The starting design is a 72-residue minibinder whose two helices lie against a mostly helical surface of a DUF1018 domain-containing protein from Bacteroidia.

Target sequence: MQTLMDRQQKLLLKKFHTLCGKAGIGEENKRAIVGSYGHVSSRDMSARELLDACEKIDISMRPNAVELDKWRKRLIAAIFGWRKALGKPSNMNEVKAIACRAAQAESFNAIPLERLRSLYYAFTKKQKDLEMVGELTAEELNYSAWVN

Starting binder: HLTMPEKIAALKARHREDVLRLAKATRDRLIRIMAEGGGDELARQAQALKDFKEGLAGLRVEFEAELAEIKS

Here is the predicted structure of the unmutated complex.
């Protein structure tokens, strides 16, 4: 039992380092992954922890997952930027709720890639329009302030 | 009886109020367009901004005309 689990740990440790190389995960990011399980060295990770890490790395290498992560982050940032331009406080839960309502989606992670892109540009445009209103307002008020 | 400087100050104050009112109405309109959504959302956003620019230009024309009357 203990010898079998030691062999499983060593095999999964090998797999972990192989998957990190395949995914382009450098040493700094590798240490961060290991640290998220509470360890300094990957040699200290249990077989269960290594299996979990390997599964997450496998999921991250799926082509759709990379592009989805990119556009999810972009959409989140665009909604935060738009909310800041409105002067309204926002948190991650509110931003995701806004995205779900705009996409007519039950959950944020269910929003299709094409919809994420479309919403990104829509919210970026909303922010730019609000900024233009503010800029033109400030220009007019500055002009009239200097009249004698 | 108001002096010329007092008339100009009153004009500036009214102009500032009108500009800020237009800006607020435009922001509120953009917010409503987002809440309503729809296939024409981008077109309605463009119209709101166009209406703002035209309204702002109109307010400047009125301001300059009234200023000229004060100074005449």
């Amino acid at each position: 039992m203990q010898t079998l689990m030691d062999r499983q740990q060593k095999l999964l440790l090998k797999k972990f380092h192989t998957l990190c190389g395949k995914a382009g995960i450098g040493e700094e990011n590798k240490r961060a992954i290991v640290g998220s399980y509470g360890h300094v060295s990957s040699r200290d990770m249990s077989a269960r922890e290594l299996l979990d890490a390997c599964e997450k790395i496998d999921i991250s290498m799926r082509p759709n997952a990379v592009e989805l992560d990119k556009w999810r982050k972009r959409l989140i940032a665009a909604i935060f930027g738009w909310r800041k331009a409105l002067g309204k406080p926002s948190n991650m839960n509110e931003v995701k709720a806004i995205a779900c309502r705009a996409a007519q989606a039950e959950s944020f992670n269910a929003i299709p890639l094409e919809r994420l892109r479309s919403l990104y540009y829509a919210f970026t445009k909303k922010q730019k329009d609000l900024e233009m209103v503010g800029e033109l307002t400030a220009e007019e008020l500055n002009y009239s302030a200097w009249v004698n | 009886h108001l002096t010329m400087p007092e008339k100009i100050a009153a004009l500036k104050a009214r102009h500032r109020e009108d500009v800020l009112r237009l800006a607020k109405a435009t922001r509120d309109r953009l917010i409503r367009i987002m809440a309503e959504g729809g296939g024409d959302e981008l077109a309605r956003q463009a119209q709101a901004l166009k209406d703002f620019k035209e309204g702002l230009a109109g307010l400047r024309v009125e301001f300059e005309a009234e200023l000229a009357e004060i100074k005449s």

At one end of the interface, binder L30, I31 and M34 meet a patch formed by target W82, L86 and L130, and binder E41 pairs with target K126. In the middle, nonpolar binder side chains cover target V133, L136, T137 and L141, while binder H15 and R60 converge on target E140. At the far end, binder K12 and K71 form hydrogen bonds to the backbone of the target's tail. All structures and effects on binding described here are computed predictions, not measurements. Each variant makes replacements in the parent, the best binder up to that point.

## Variant 1: V19L/L49Y

What does enlarging a side chain on each helix with V19L/L49Y do? Predicted affinity is about the same, and the parent stays. Binder L19 touches target E140 and L141, as valine did. Binder Y49 keeps the contact with target M132 and extends to D129 and V133. Other contacts are both gained and lost, so the changes may offset one another.

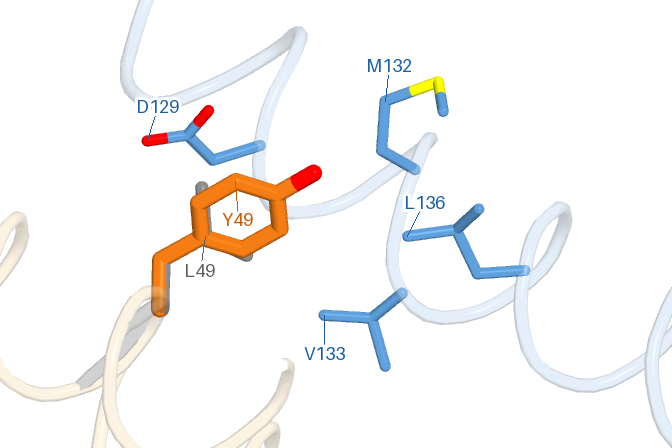
L49Y near target D129, M132, V133 and L136, with the old binder laid onto the new pose, the old side chain gray, the new one orange and target residues blue. Only one of the repeated predictions is pictured each time, with dashes for its possible hydrogen bonds; only those that persist from model to model count as bonds in the text.

## Variant 2: L20Y/L67F

How do aromatic rings compare with leucines in L20Y/L67F? The variant scores level with the parent and is set aside. Binder Y20 adds target T137 to its contact with L141, and binder F67 reaches target N148 as well as V147. However, binder K71 loses its hydrogen bond to the tail.

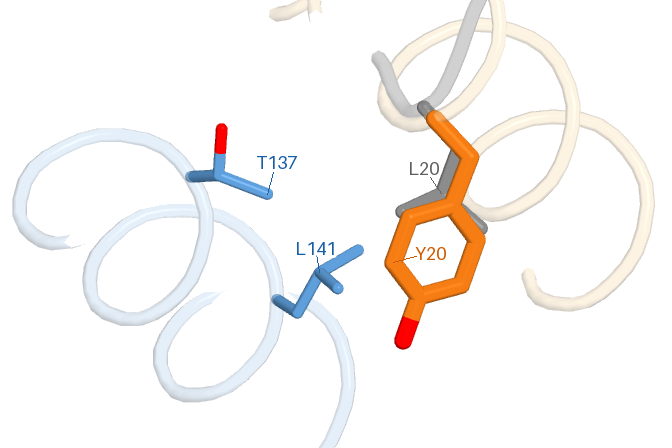
L20Y beside target T137 and L141.

## Variant 3: R27I/Q45Y

What follows from R27I/Q45Y? The modelled interaction is essentially unchanged, so neither replacement is kept. Binder position 27 trades a hydrogen bond to the backbone of target L86 for nonpolar contact with target L130. Binder Y45 rests against target K126 and bonds to its backbone, where glutamine only grazed the surface. One hydrogen bond may compensate for the other.

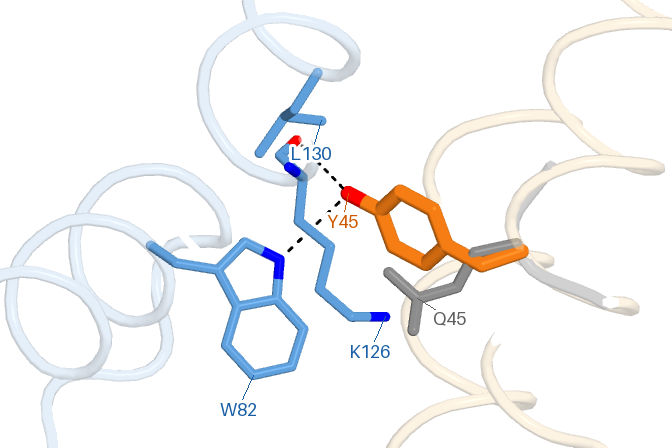
Q45Y near target W82, K126 and L130, with the old binder laid onto the new pose.

## Variant 4: D18N/F52I

What happens when D18N/F52I removes a charge and a ring? The variant is predicted to bind more tightly and becomes the parent. Binder position 18 has no lasting target contact in either form, and I52 only brushes target V133 and L136, against which phenylalanine sat closely. A hydrogen bond appears between binder Q45 and target D129, but the contacts do not clearly explain the gain, and neither replacement can be credited alone.

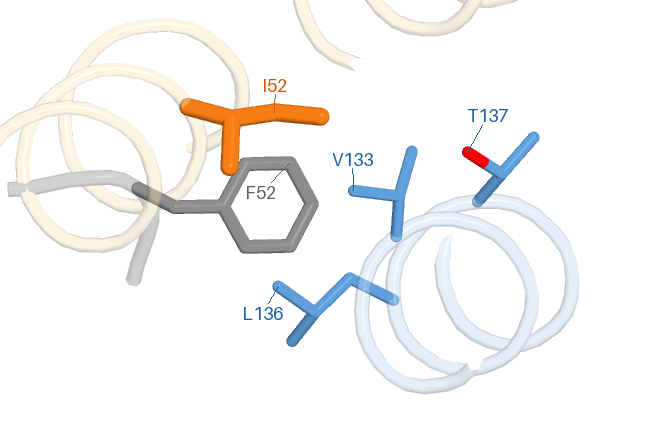
F52I beside target V133, L136 and T137.

## Variant 5: K12V/R27E

How does the binder respond to replacing two basic residues in K12V/R27E? Predicted affinity is lower, and the parent stands. Binder K12 donated hydrogen bonds to the backbone of target A145 and V147, whereas V12 hardly reaches target S144. Binder E27 touches target V133 but lacks arginine's bond to the backbone of target A85. Losing these long donors probably matters, though their shares cannot be separated.

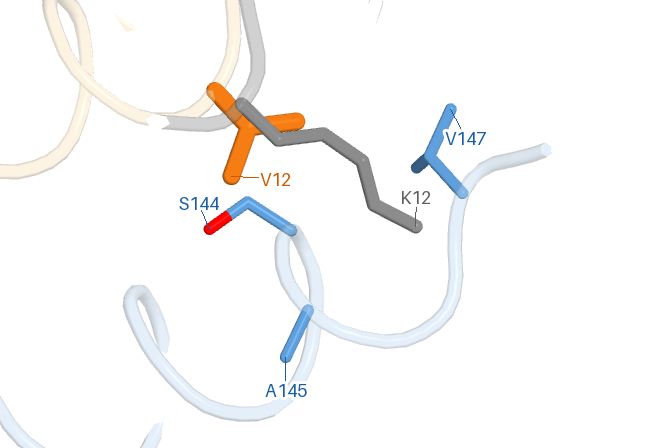
K12V near target S144, A145 and V147.

## Variant 6: E41L

What is the effect of exchanging an acid for a nonpolar residue in E41L? The modelled interaction gets weaker, so glutamate stays. Binder E41 formed a salt bridge with target K126, while leucine finds no stable partner. The bond from binder Q45 to target D129 also disappears. This position appears to contribute through its charge.

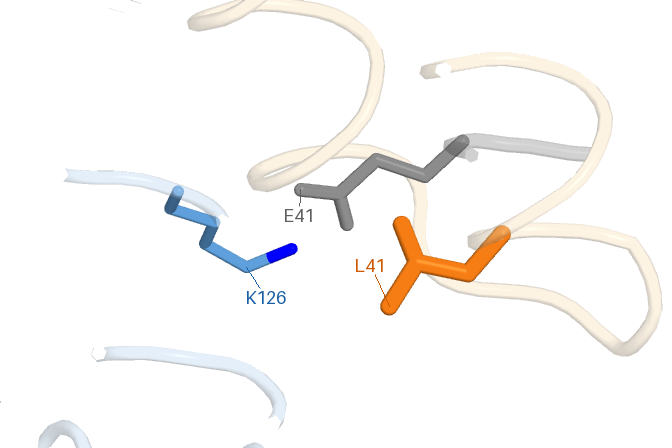
E41L beside target K126.

## Variant 7: L30K

How does a positive charge fare in L30K? It scores below the parent and is dropped. Binder L30 lay against target L130, whereas lysine touches target V133 and makes a salt bridge with D129. Binder Q45 and L49 both lose their contacts with that aspartate. The new ion pair seems not to repay the lost nonpolar packing and displaced partners.

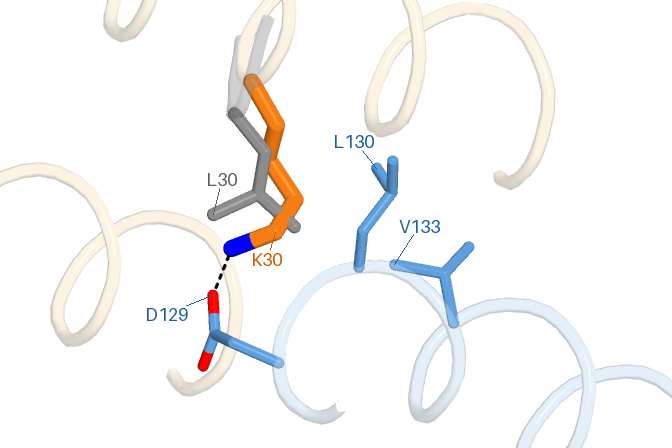
L30K among target D129, L130 and V133.

## Variant 8: H15N/R60W

What does H15N/R60W do around target E140? It is predicted to impair binding severely and is not kept. Binder H15 gave that glutamate a hydrogen bond, and binder R60 gave it a salt bridge. Now N15 bonds to target S144, while W60 covers the area without supplying a charge. Binder F63 and E64 also lose hold of target Y143. Covering an acid while removing its polar partners is a plausible cause.

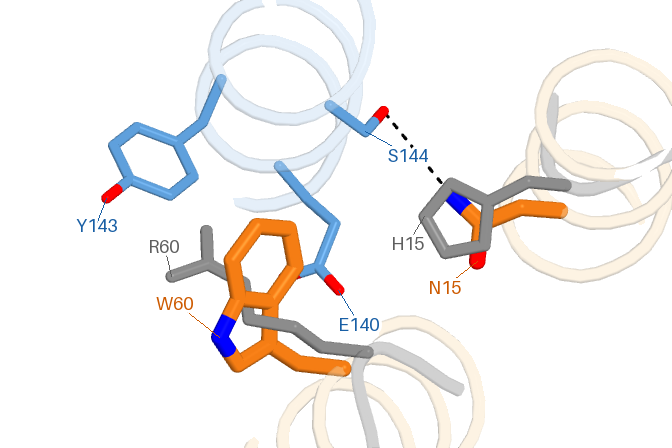
R60W and H15N around target E140, Y143 and S144.

## Variant 9: L56A/K71Y

Where does L56A/K71Y leave the design? It is predicted to bind more weakly, and the parent is retained. Binder A56 is too short to reach target L136 and E140 as leucine did. Binder Y71 preserves the hydrogen bond to the backbone of target N148. That points toward lost packing at position 56, although the pair does not isolate it.

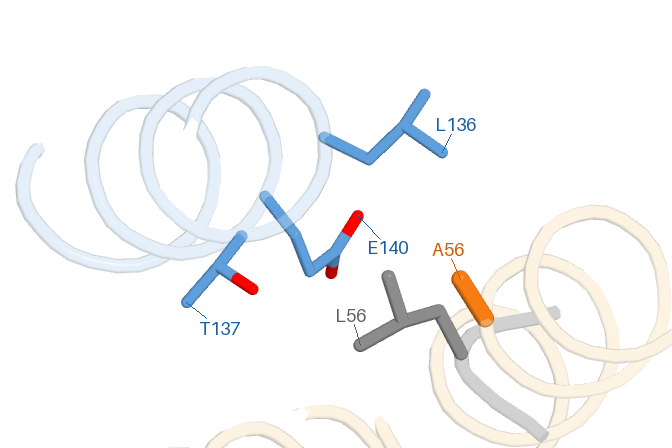
L56A near target L136, T137 and E140.

## Variant 10: A23L/L30I

How much changes with A23L/L30I, which keeps both positions nonpolar? Predicted affinity is far lower, so both replacements are discarded. Binder L23 still meets target T137, but I30 contacts target L86 instead of L130. Binder M34 also leaves target L130, and the salt bridge from binder E41 to target K126 breaks. Added bulk and altered branching may shift how the helices sit.

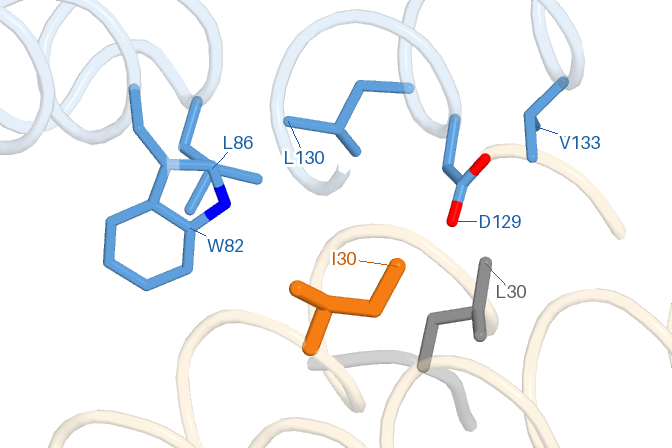
L30I among target W82, L86, D129, L130 and V133.

## Variant 11: Q45E/K71N

What comes of making the binder more negative with Q45E/K71N? The modelled interaction gets stronger, and this becomes the parent. Binder E45 gives up glutamine's hydrogen bond to target D129 for salt bridges with target K125 and K126, despite the aspartate's like charge nearby. Binder N71 loses the backbone bond to target N148. The new bridges plausibly outweigh these costs, but the effect of each replacement is unresolved.

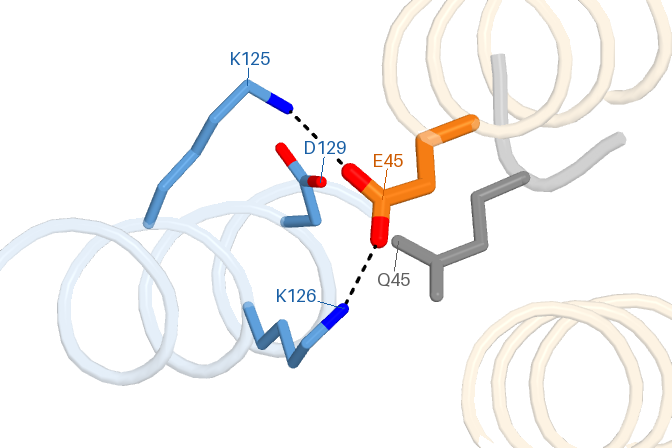
Q45E beside target K125, K126 and D129.

## Variant 12: L49F

How does the interface take a phenyl ring in L49F? The variant scores below the parent, and leucine remains. Binder F49 keeps contact with target D129 and extends to W82 and L130. Meanwhile, binder V19 and A23 lose target T137, and binder R27 loses target L130. The ring may win its contacts at the expense of the first helix's fit.

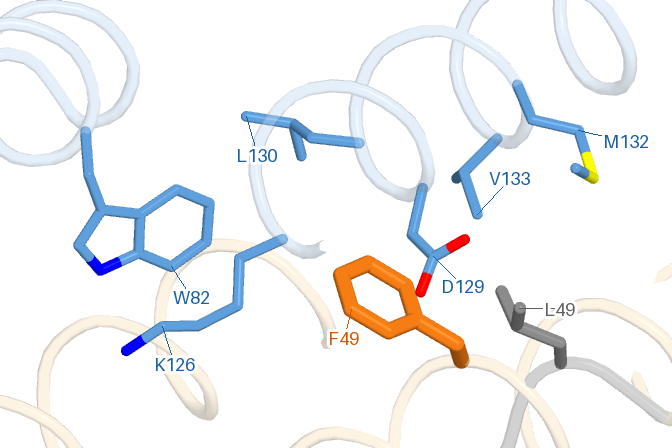
L49F among target W82, K126, D129, L130, M132 and V133.

## Variant 13: R60Y/E64M

What happens when R60Y/E64M puts neutral side chains in place of charged ones? It is predicted to impair binding and is not carried forward. Binder Y60 bonds to target Y143, as binder E64 used to, but cannot form arginine's salt bridge with target E140. Binder M64 makes no persistent contact. The missing ion pair is a likely contributor.

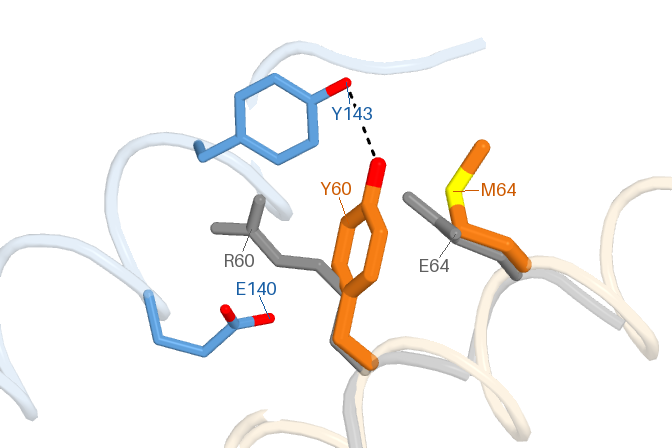
R60Y and E64M near target E140 and Y143.

## Variant 14: V19W

What does a much larger side chain do in V19W? The modelled interaction gets far weaker, so valine stays. Binder V19 fitted against target T137 and L141. Tryptophan spreads over target L136, T137 and E140 and bonds to the threonine. However, binder A23 loses that threonine, and distant binder L42 and E45 lose target K125, suggesting that the ring pushes the binder out of position.

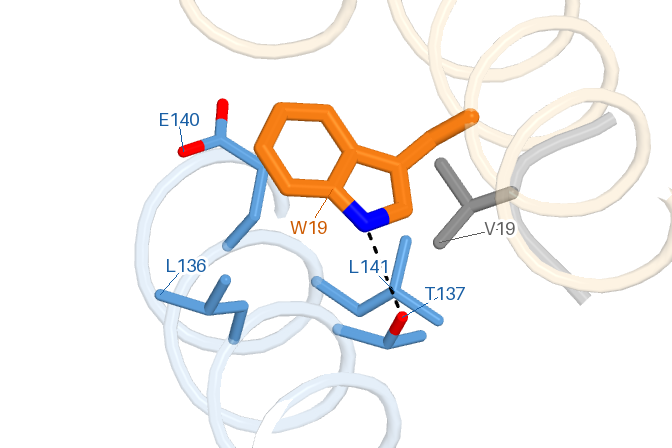
V19W among target L136, T137, E140 and L141.

## Variant 15: R60E

What is the result of reversing a charge with R60E? Predicted affinity is lower, and arginine is kept. Binder E60 still touches target E140 and Y143, but the salt bridge gives way to neighbouring negative charges, and binder L56 loses contact with target E140. This single replacement supports the inference that the tryptophan and tyrosine variants also suffered from losing the positive charge.

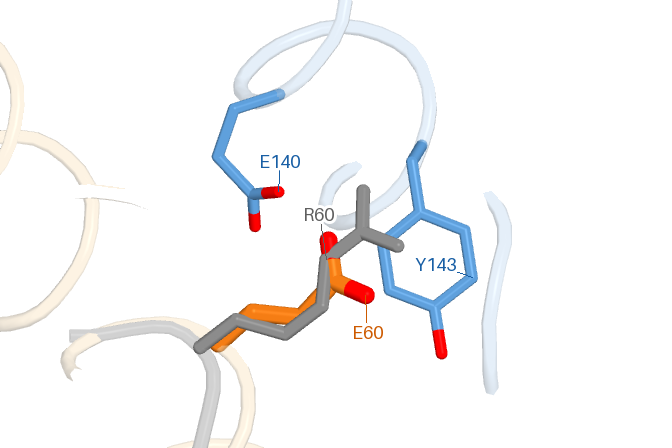
R60E beside target E140 and Y143.

## Variant 16: E45R

What is the result of the opposite reversal in E45R? It is predicted to improve binding and becomes the parent. Binder R45 trades the bridges to target K125 and K126 for one with target D129, and lies along K126 despite their like charges. Binder L30 and M34 regain target L130 as binder R27 leaves it, and binder T26 meets target V133. Either charge finds a partner in this mixed patch, so arginine's advantage may lie in better packing nearby.

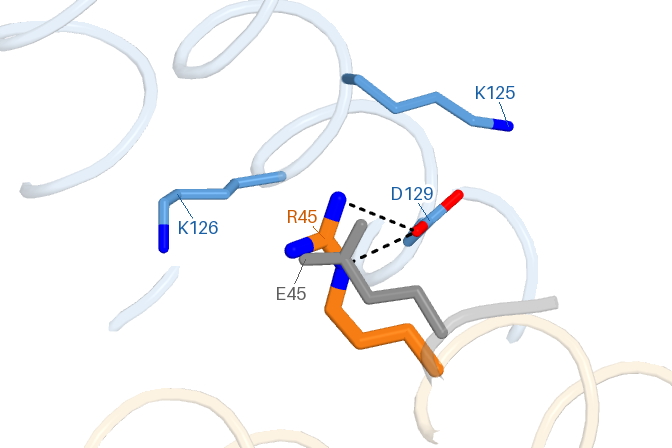
E45R beside target K125, K126 and D129.

## Variant 17: L20T/K53R

How does L20T/K53R compare with the parent? It scores about the same and is not adopted. Binder T20 loses leucine's contact with target L141, while R53 rests on target L136 as lysine did. Together with the earlier tyrosine variant, this suggests that binder position 20 is tolerant.

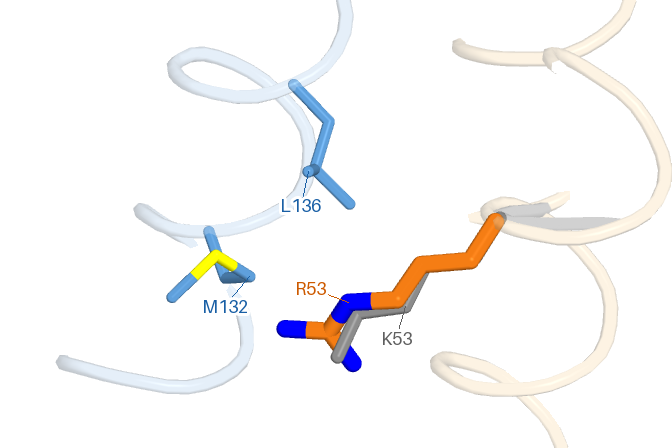
K53R near target M132 and L136.

## The design and its target

The best design overall is variant 16, which carries D18N/Q45R/F52I/K71N relative to the start. Its predicted affinity is far higher than the starting design's, and its interface is modelled with confidence.

Final binder: HLTMPEKIAALKARHRENVLRLAKATRDRLIRIMAEGGGDELARRAQALKDIKEGLAGLRVEFEAELAEINS

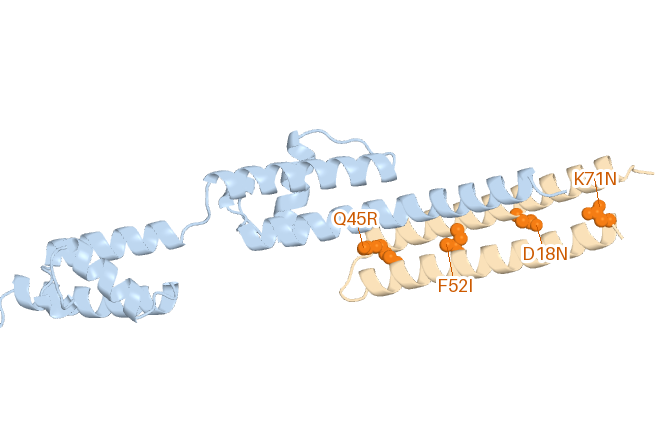
The whole final complex, with the target pale blue, the binder pale orange and side chains that differ from the start as orange spheres.

The predictions favor a binder that gives the target's charges suitable partners: glutamate at binder position 41 for target K126, arginine at 45 for target D129, and arginine at 60 for target E140. Paired replacements suggest, less firmly, keeping binder H15 beside target E140, binder E64 beside target Y143, and the long donors K12 and R27 within reach of the target's backbone.

Between these polar contacts, the predictions favor nonpolar side chains of modest size: valine at binder position 19 against target T137 and L141, leucine at 30 against target L130, and leucine at 49 near target M132. Alanine at 23 and leucine at 56 probably belong with them. Binder N18, I52 and N71 come from improved variants, but their individual value is unknown.

The changes to avoid are tryptophan at binder position 19, phenylalanine at 49, lysine at 30, and loss of the complementary charge at 41 or 60. In these models, a side chain that touches more of the target can still weaken the interaction, apparently by costing other residues their fit.